The target is a DUF3077 domain-containing protein, or possibly one domain of it. The site is mostly helical and offers both hydrophobic and polar side chains. The binder is an antibody Fv, with a heavy chain (HC) and a light chain (LC).

Target sequence: MSPHSLAVSAIEASIETMLLPGSGPVEDAKAETLVVAYFSLLAIDSNEFKHYCERIRRIAERRKEAA

Starting design: VH: QVQLVQSGAEVKKPGSSVKVSCKASGGTSLINIISWVRQAPGQGLEWMGWILIGQDATNYAQKFQGRVIITADESSNTAYMELNSLKSEDTAVYYCAKLGGVGVDSSGNYYVIPLGIWGQGTMVTVSS VL: DIVLTQTPLSLPVSLGDQASISCRSSQSLVDSDGNNQLHWYLQKPGQSPKLLIYKASNRFSGVPDRFSGSGSGTDFTLKISRVEAEDLGVYFCSQRVEGLLITFGAGTKLELK

Co-folded model of the target and the binder:
């Protein structure tokens, strides 16, 4: 697998964990850390970095509003 | 704010192994990626590899493939570099280093600041 | 592998001189975001390397403005407008264009005549 494919796969898996019942700030932080890490390796580009950061934030906000 | 503190100097015999530690302290962010760089006396810098902490993903320079093992202990925020089958030419100062973070430019594009935080270095001497 | 060639390997100067150091890459250092992934480090005697310039031309925090970087693609230059004693040491260029691998130039020793 390419570095990009590995990065996307890992990030998407961590975001799926954020959607599980009982998820909270720990899962949010793990997903954010992973996005920063793969961007730091240049496995995702700046636009992808923005996309994932915004997506993670929206998931966390929706969870907060539903509570 | 983040500081990288390395283990002390070591003297080793040819054919043995060495394991150098690099502990991150200070600052408010988790350490994600640690690189290892060595410098033989009077010589230049030679990148050895990196580890992505938490995912146990590593990448090694081809020269060190098969001899270097980079590991990490996330709970203690410590990375390790082990070099096996030591030779006299492995005598060097071994540094750990961390990327300097993520910046954003005036156009809103994000970028990565390269190795901006370095440990103090660990002298490893390989002699008979 | 990407090879970085630094010239000169030794640069004798007097304090107050202008100094110029070249780094040439065997391949383009422009990444997918359009950034030149060429960086400059200074290693003073007995110290760890310190980042000076990143992405060809950006000064790192705390670096005096007498240091400037320029170039793109394969040819890069570090300039010091007025050399001070604290600037003496070895200068390394470094690249990380693909992110997974890092290479360094051989170094340029800036030393007093």
């Amino acid at each position: 697998m390419s570095p990009h494919s590995l990065a996307v796969s890992a990030i998407e898996a961590s975001i799926e964990t954020m959607l599980l019942p009982g998820s909270g700030p720990v899962e949010d932080a793990k997903a954010e850390t992973l996005v920063v890490a793969y961007f730091s390796l240049l496995a995702i580009d700046s636009n992808e970095f923005k996309h994932y950061c915004e997506r993670i934030r929206r998931i966390a906000e929706r969870r907060k509003e539903a509570a | 704010q983040v500081q990288l503190v390395q283990s002390g100097a070591e003297v080793k015999k040819p054919g043995s192994s060495v394991k150098v530690s690099c502990k991150a302290s200070g600052g408010t962010s988790l350490i994600n990626i640690i690189s290892w760089v060595r410098q033989a006396p009077g010589q230049g810098l030679e990148w050895m590899g990196w580890i992505l902490i938490g995912q146990d993903a590593t990448n090694y320079a081809q020269k060190f493939q098969g001899r270097v093992i980079i590991t990490a202990d996330e709970s203690s925020n410590t990375a390790y570099m082990e070099l096996n089958s030591l030779k006299s030419e492995d005598t060097a100062v071994y540094y750990c280093a961390k990327l300097g973070g993520v910046g954003v430019d005036s156009s809103g594009n994000y970028y990565v600041i390269p190795l901006g935080i370095w440990g103090q270095g660990t002298m490893v001497t390989v002699s008979s | 592998d990407i090879v970085l060639t630094q010239t000169p390997l030794s640069l004798p100067v007097s304090l107050g001189d202008q100094a110029s150091i070249s780094c040439r890459s065997s391949q383009s250092l422009v990444d997918s975001d359009g950034n030149n992934q060429l960086h400059w480090y200074l290693q003073k005697p007995g110290q760890s390397p310190k980042l000076l310039i990143y992405k060809a031309s950006n000064r790192f925090s705390g670096v005096p403005d007498r240091f400037s970087g320029s170039g793109s693609g394969t040819d890069f230059t570090l300039k010091i407008s007025r050399v001070e004693a604290e600037d003496l040491g070895v200068y390394f260029c470094s690249q990380r264009v693909e992110g997974l691998l890092i290479t360094f130039g051989a170094g340029t020793k800036l030393e007093l005549k």

Numbering is sequential along each chain, and residues without HC or LC belong to the target. The site spans T33 to K50, with L42 and D45 in a loop, and also takes in P3. Every structure and binding effect here is inferred by computation, not observed. Each trial modifies the running best, initially the starting design, and is compared with it.

True or false: HC N32D with HC L52G would cost the binder some binding. True, binding is predicted to drop. HC N32 in CDR-H1 only grazes T33, while HC L52 in CDR-H2 rests on A37 and Y38. Neither replacement keeps a steady contact, and losing the leucine's hydrophobic surface is the likelier cause.

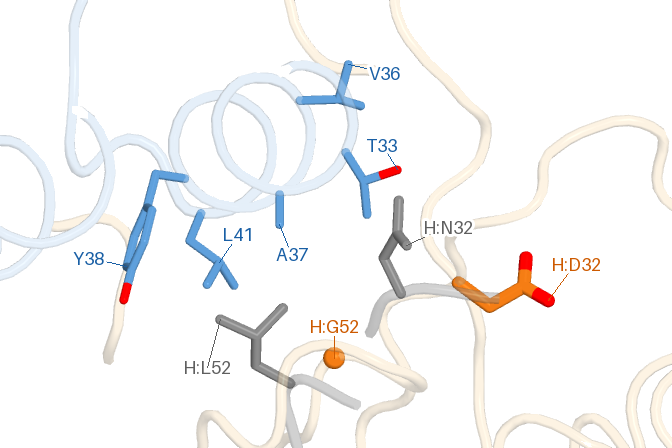
HC L52G and HC N32D near T33, A37 and Y38, with old side chains gray, new ones orange and target residues blue. Only one of the repeated predictions is pictured each time, with dashes for its possible hydrogen bonds; the discussion ignores those that don't recur across predictions.

Would you expect HC L52A with HC V112T to help the binder engage? No, they should hinder it. Alanine falls short of A37 and Y38. In CDR-H3, threonine keeps valine's contacts with F39 and S40, but brings a hydroxyl to a partly hydrophobic spot. HC I31 gains packing on T33 and A37, while HC L99 leaves S40 and HC Y110 loses its backbone hydrogen bond to S46.

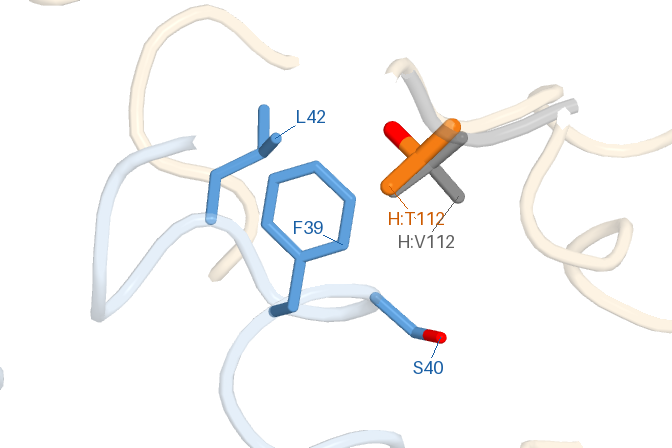
HC V112T beside F39, S40 and L42.

What verdict would you give HC Q55A with LC Q37W? Strongly unfavourable; predicted binding plunges. HC Q55 in CDR-H2 lies against L34, and LC Q37 in CDR-L1 against L42. The variant has no reliable pose, so we can only suspect that alanine is too short or tryptophan too bulky.

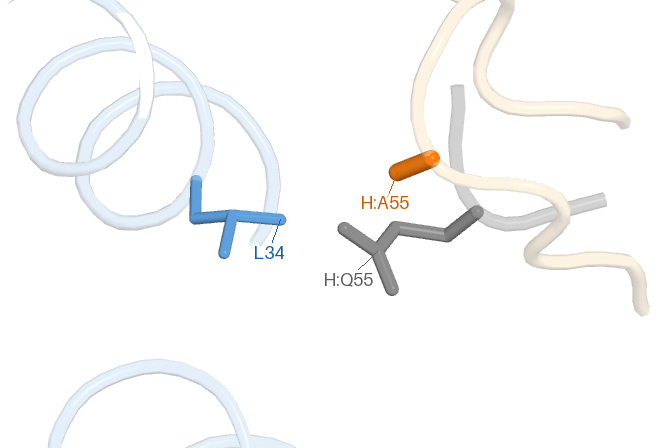
HC Q55A next to L34.

True or false: HC L52Y with LC L100A would weaken binding. True, the predicted loss is large. The original leucines cover A37 and Y38 and, from CDR-L3, P3. No convincing complex emerges. Tyrosine may fit poorly, or alanine may give up useful packing on the proline.

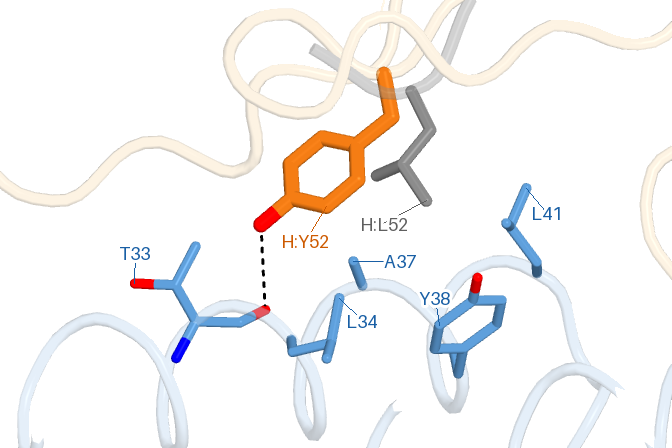
HC L52Y among L34, A37, Y38 and L41.

Would you expect HC Y110G with HC V112F to help? No, they should hinder engagement severely. In CDR-H3, HC Y110 packs against F39, F49 and K50, and its backbone hydrogen-bonds to S46. Glycine removes that ring and loosens the loop, while phenylalanine may crowd the valine's place by F39 and S40. The binder can no longer be placed with confidence.

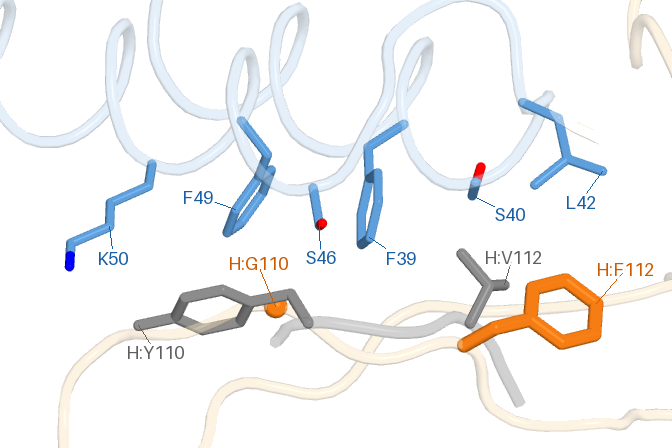
HC Y110G and HC V112F facing F39, S40, F49 and K50.

How would you judge HC Y111L with LC R96Y? Unfavourable; predicted binding goes down. HC position 111 in CDR-H3 just brushes F39 either way. In CDR-L3, arginine's hydrogen bond to the S40 backbone gives way to tyrosine packing on L42. The light chain gains contacts with P3, L41 and S46, but CDR-H3 loses backbone hydrogen bonds to S46 and K50, apparently a poor exchange.

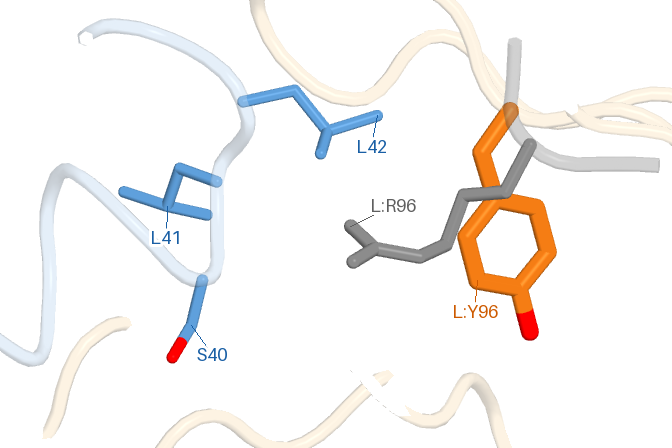
LC R96Y beside S40, L41 and L42.

True or false: HC L52F with LC R96Y would cost some binding. True, the prediction is weaker. Phenylalanine keeps A37 and Y38 and adds L34, while tyrosine again trades the S40 hydrogen bond for L42 packing. That shared loss suggests the bond matters, although the phenylalanine could also be responsible.

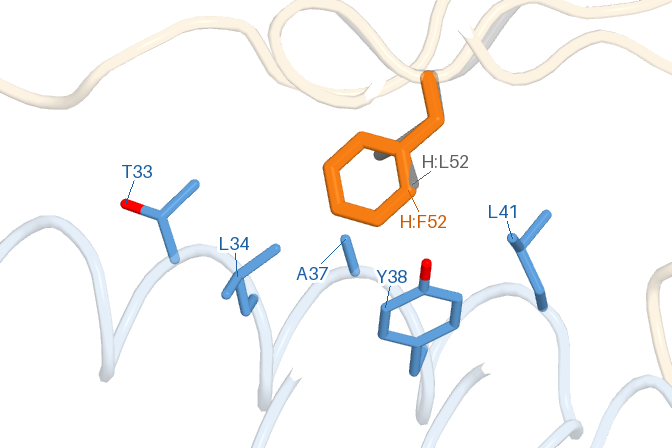
HC L52F against L34, A37 and Y38.

Would you expect HC V112D with LC R96I to improve engagement? No, it should suffer badly. Aspartate puts a charge where valine meets F39 and S40, and isoleucine's side chain cannot donate arginine's hydrogen bond. Burying a charge and losing a bond could both be costly, and no dependable pose remains to separate them.

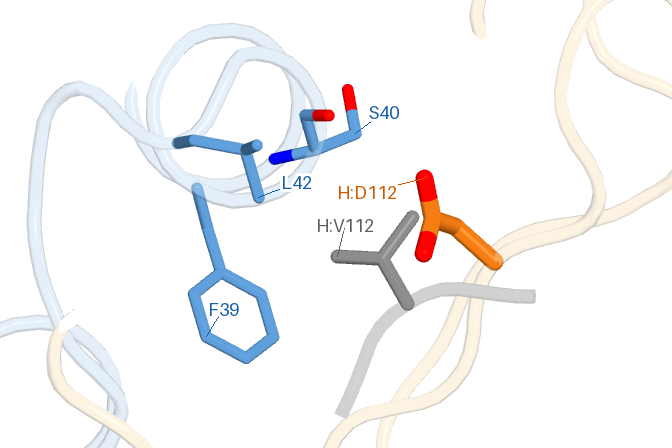
HC V112D near F39, S40 and L42.

What is your verdict on HC I33F with HC Y110F? Favourable; predicted binding goes up, and this becomes the running best. In CDR-H1, phenylalanine keeps isoleucine's contact with L41 but drops A37. HC F110 retains the packing on F39, F49 and K50 and the backbone bond to S46, so the hydroxyl looks dispensable. HC L52 gains L41, while HC Q55 leaves L34. A snugger hydrophobic fit is plausible, though neither mutation can take sole credit.

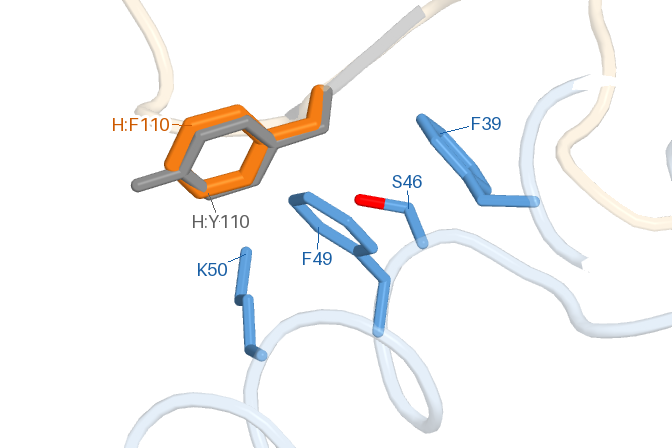
HC Y110F with F39, S46, F49 and K50.

True or false: HC V102H with LC G99A would reduce binding. True, the model predicts a steep fall, with no trustworthy pose. HC V102 in CDR-H3 sits on F39, where a larger, more polar histidine may be unwelcome. LC G99 in CDR-L3 skims L41 and L42, and even an added methyl might crowd them or strain the loop.

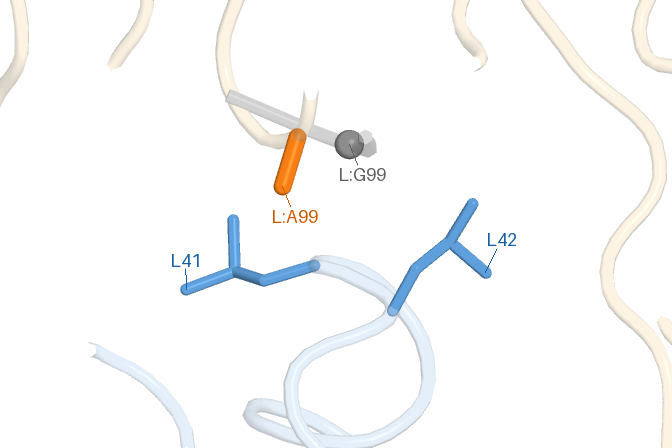
LC G99A near L41 and L42, with the variant laid onto the earlier design's pose.

Would you expect HC I31V with HC F33L to help? No, these CDR-H1 mutations should hinder engagement. Valine keeps isoleucine's contact with S40 and adds V36, and leucine still meets L41. The contacts do not explain the decline, though smaller side chains may fill the space less well.

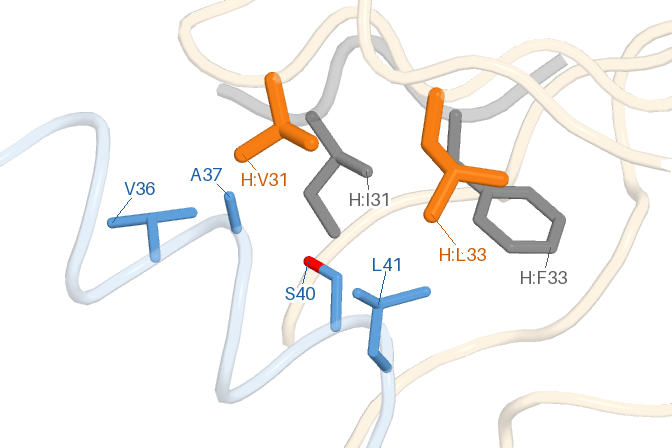
HC I31V and HC F33L by V36, A37, S40 and L41.

What verdict would you give HC N109H with HC F110L? Very unfavourable; predicted binding drops sharply, and the pose becomes uncertain. HC N109 in CDR-H3 hydrogen-bonds to K50, which histidine may not manage. Leucine is hydrophobic but lacks the flat ring that HC F110 presents to F39 and F49.

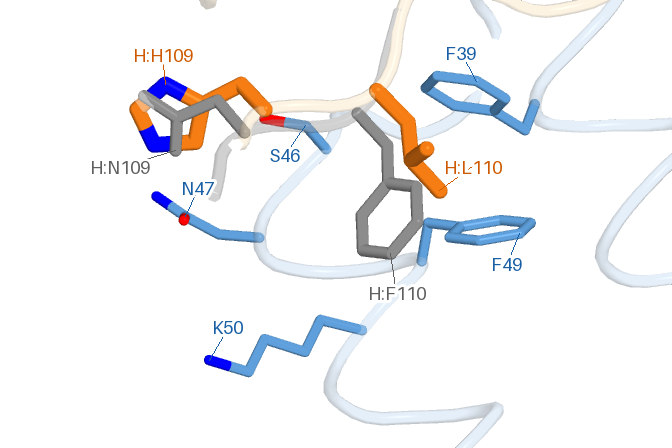
HC F110L and HC N109H near F39, F49 and K50.

True or false: HC F110S with LC D31E would sacrifice binding. True, and heavily, by the prediction. Small, polar serine cannot cover F39, F49 and K50 as the ring does, whereas LC D31 in CDR-L1 has no lasting target contact to lose. The ring is the natural suspect, but without a credible pose the glutamate cannot be cleared.

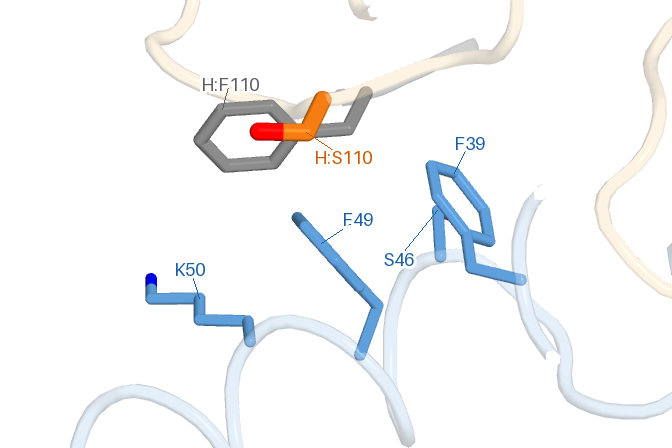
HC F110S facing F39, S46, F49 and K50.

Would you expect HC I31H with LC R96K to aid engagement? No, it should be far weaker, and no clear pose is found. Histidine replaces the branched hydrocarbon lying on S40. Lysine preserves arginine's charge but is shorter and lacks its guanidinium group, so it may miss the S40 backbone.

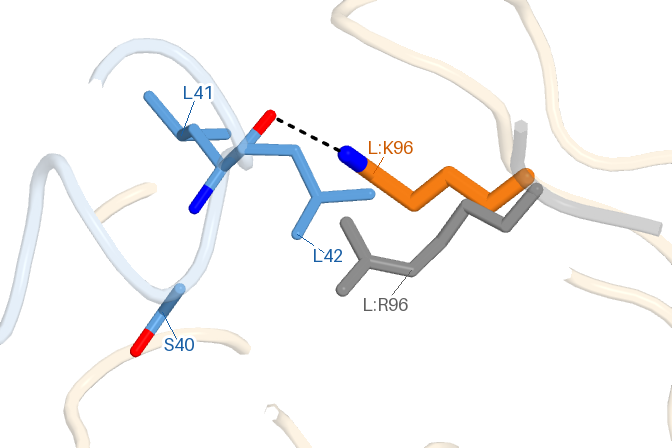
LC R96K by S40, L41 and L42.

How would you rate HC L30V with LC D31E? Strongly unfavourable; computed binding falls a long way, leaving no settled pose. HC L30 in CDR-H1 makes only glancing contact with V36, and LC D31 has no steady partner, so contacts offer little explanation. Either mutation might disturb its loop's shape, and LC D31E has now appeared in two large predicted losses.

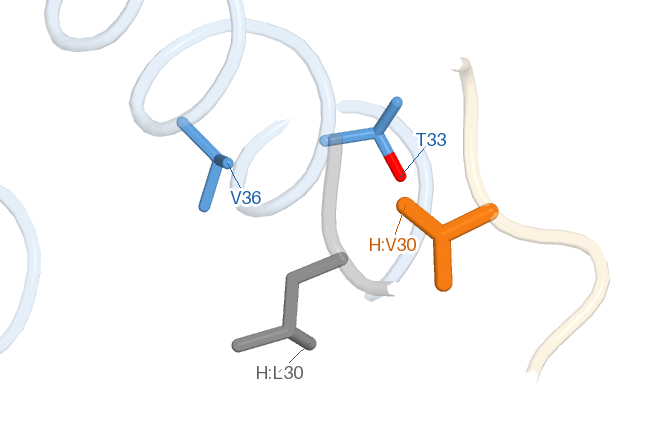
HC L30V near T33 and V36, with the variant laid onto the earlier design's pose.

True or false: HC A57I with HC V102I would cost some binding. False; it is predicted to gain binding and becomes the running best. In CDR-H2, alanine has no steady contact, but isoleucine reaches Y38. HC I102 keeps valine's hold on F39 and extends to F49, and LC R96 adds packing on L42. Extra hydrocarbon against aromatic rings probably helps, though the two contributions cannot be separated.

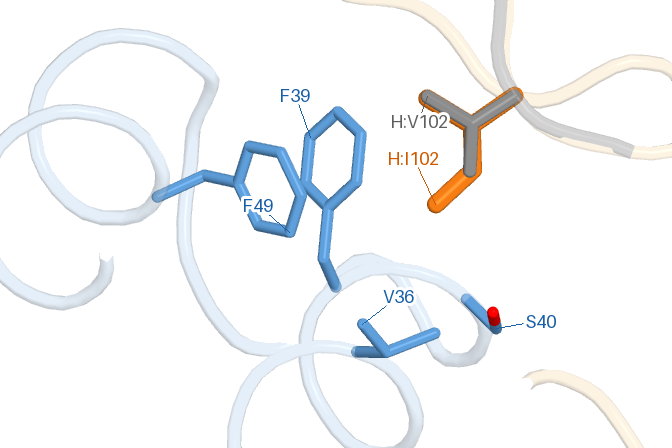
HC V102I beside F39 and F49.

Would you expect HC F33L with HC G108D to help? No, they should hinder engagement greatly. The pose shifts, and leucine meets A37 where phenylalanine met L41. In CDR-H3, glycine's backbone hydrogen bond to K50 disappears, and aspartate finds no steady partner despite its opposite charge. New contacts form with K30, Y38 and L41, but HC I102 and HC F110 leave F39, and HC L99 leaves S40. The loop may need glycine's flexibility, although HC F33L also accompanied an earlier decline.

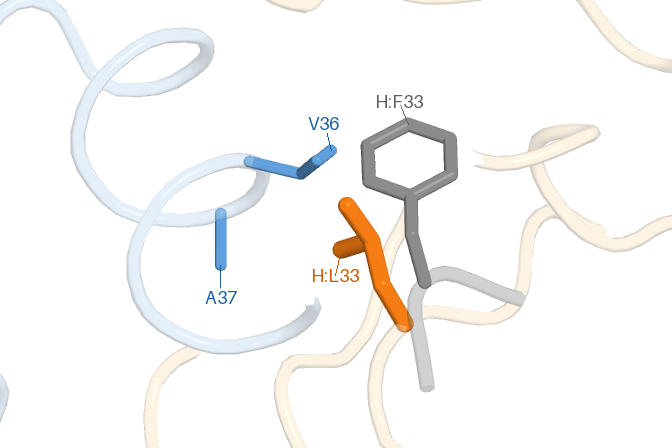
HC F33L near V36 and A37, with the old binder laid onto the new pose.

The best design overall carries HC I33F, HC A57I, HC V102I and HC Y110F, with the light chain unchanged. It is predicted to bind far better than the start, with moderate confidence in the modelled interface.

Final design: VH: QVQLVQSGAEVKKPGSSVKVSCKASGGTSLINFISWVRQAPGQGLEWMGWILIGQDITNYAQKFQGRVIITADESSNTAYMELNSLKSEDTAVYYCAKLGGIGVDSSGNFYVIPLGIWGQGTMVTVSS VL: DIVLTQTPLSLPVSLGDQASISCRSSQSLVDSDGNNQLHWYLQKPGQSPKLLIYKASNRFSGVPDRFSGSGSGTDFTLKISRVEAEDLGVYFCSQRVEGLLITFGAGTKLELK

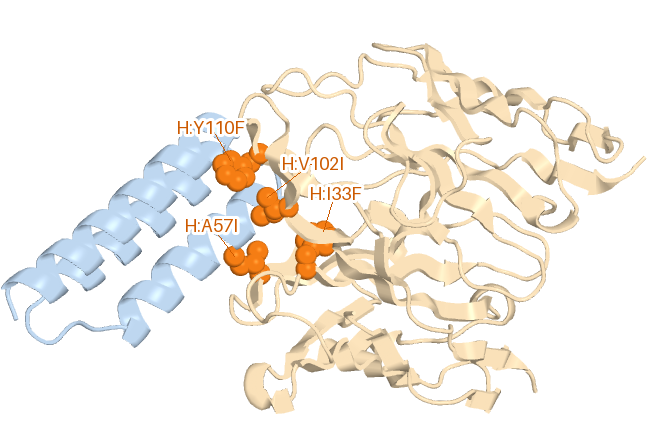
The whole final complex, with the target pale blue, the binder pale orange and side chains that differ from the start as orange spheres.

So what does this target want? Because mutations come in pairs, each preference is an inference. The predictions favour hydrophobic cover for F39 and F49, from an aromatic ring at HC 110 and isoleucine at HC 102, with compact valine at HC 112 against F39, S40 and L42. They favour HC F33, HC W50 and HC L52 around L41, and isoleucine at HC 57 reaching Y38. Polar anchors complete the interface: LC R96 bonds to the S40 backbone, and the backbones of HC G108 and HC F110 bond to K50 and S46.

The predictions argue against removing the ring at HC 110, shrinking or enlarging HC L52, putting polar, charged or bulky groups at HC 112, and replacing LC R96, even with lysine. They also urge caution with glycines at the interface and with mild-looking changes such as LC D31E, since a residue with little target contact may still shape its loop.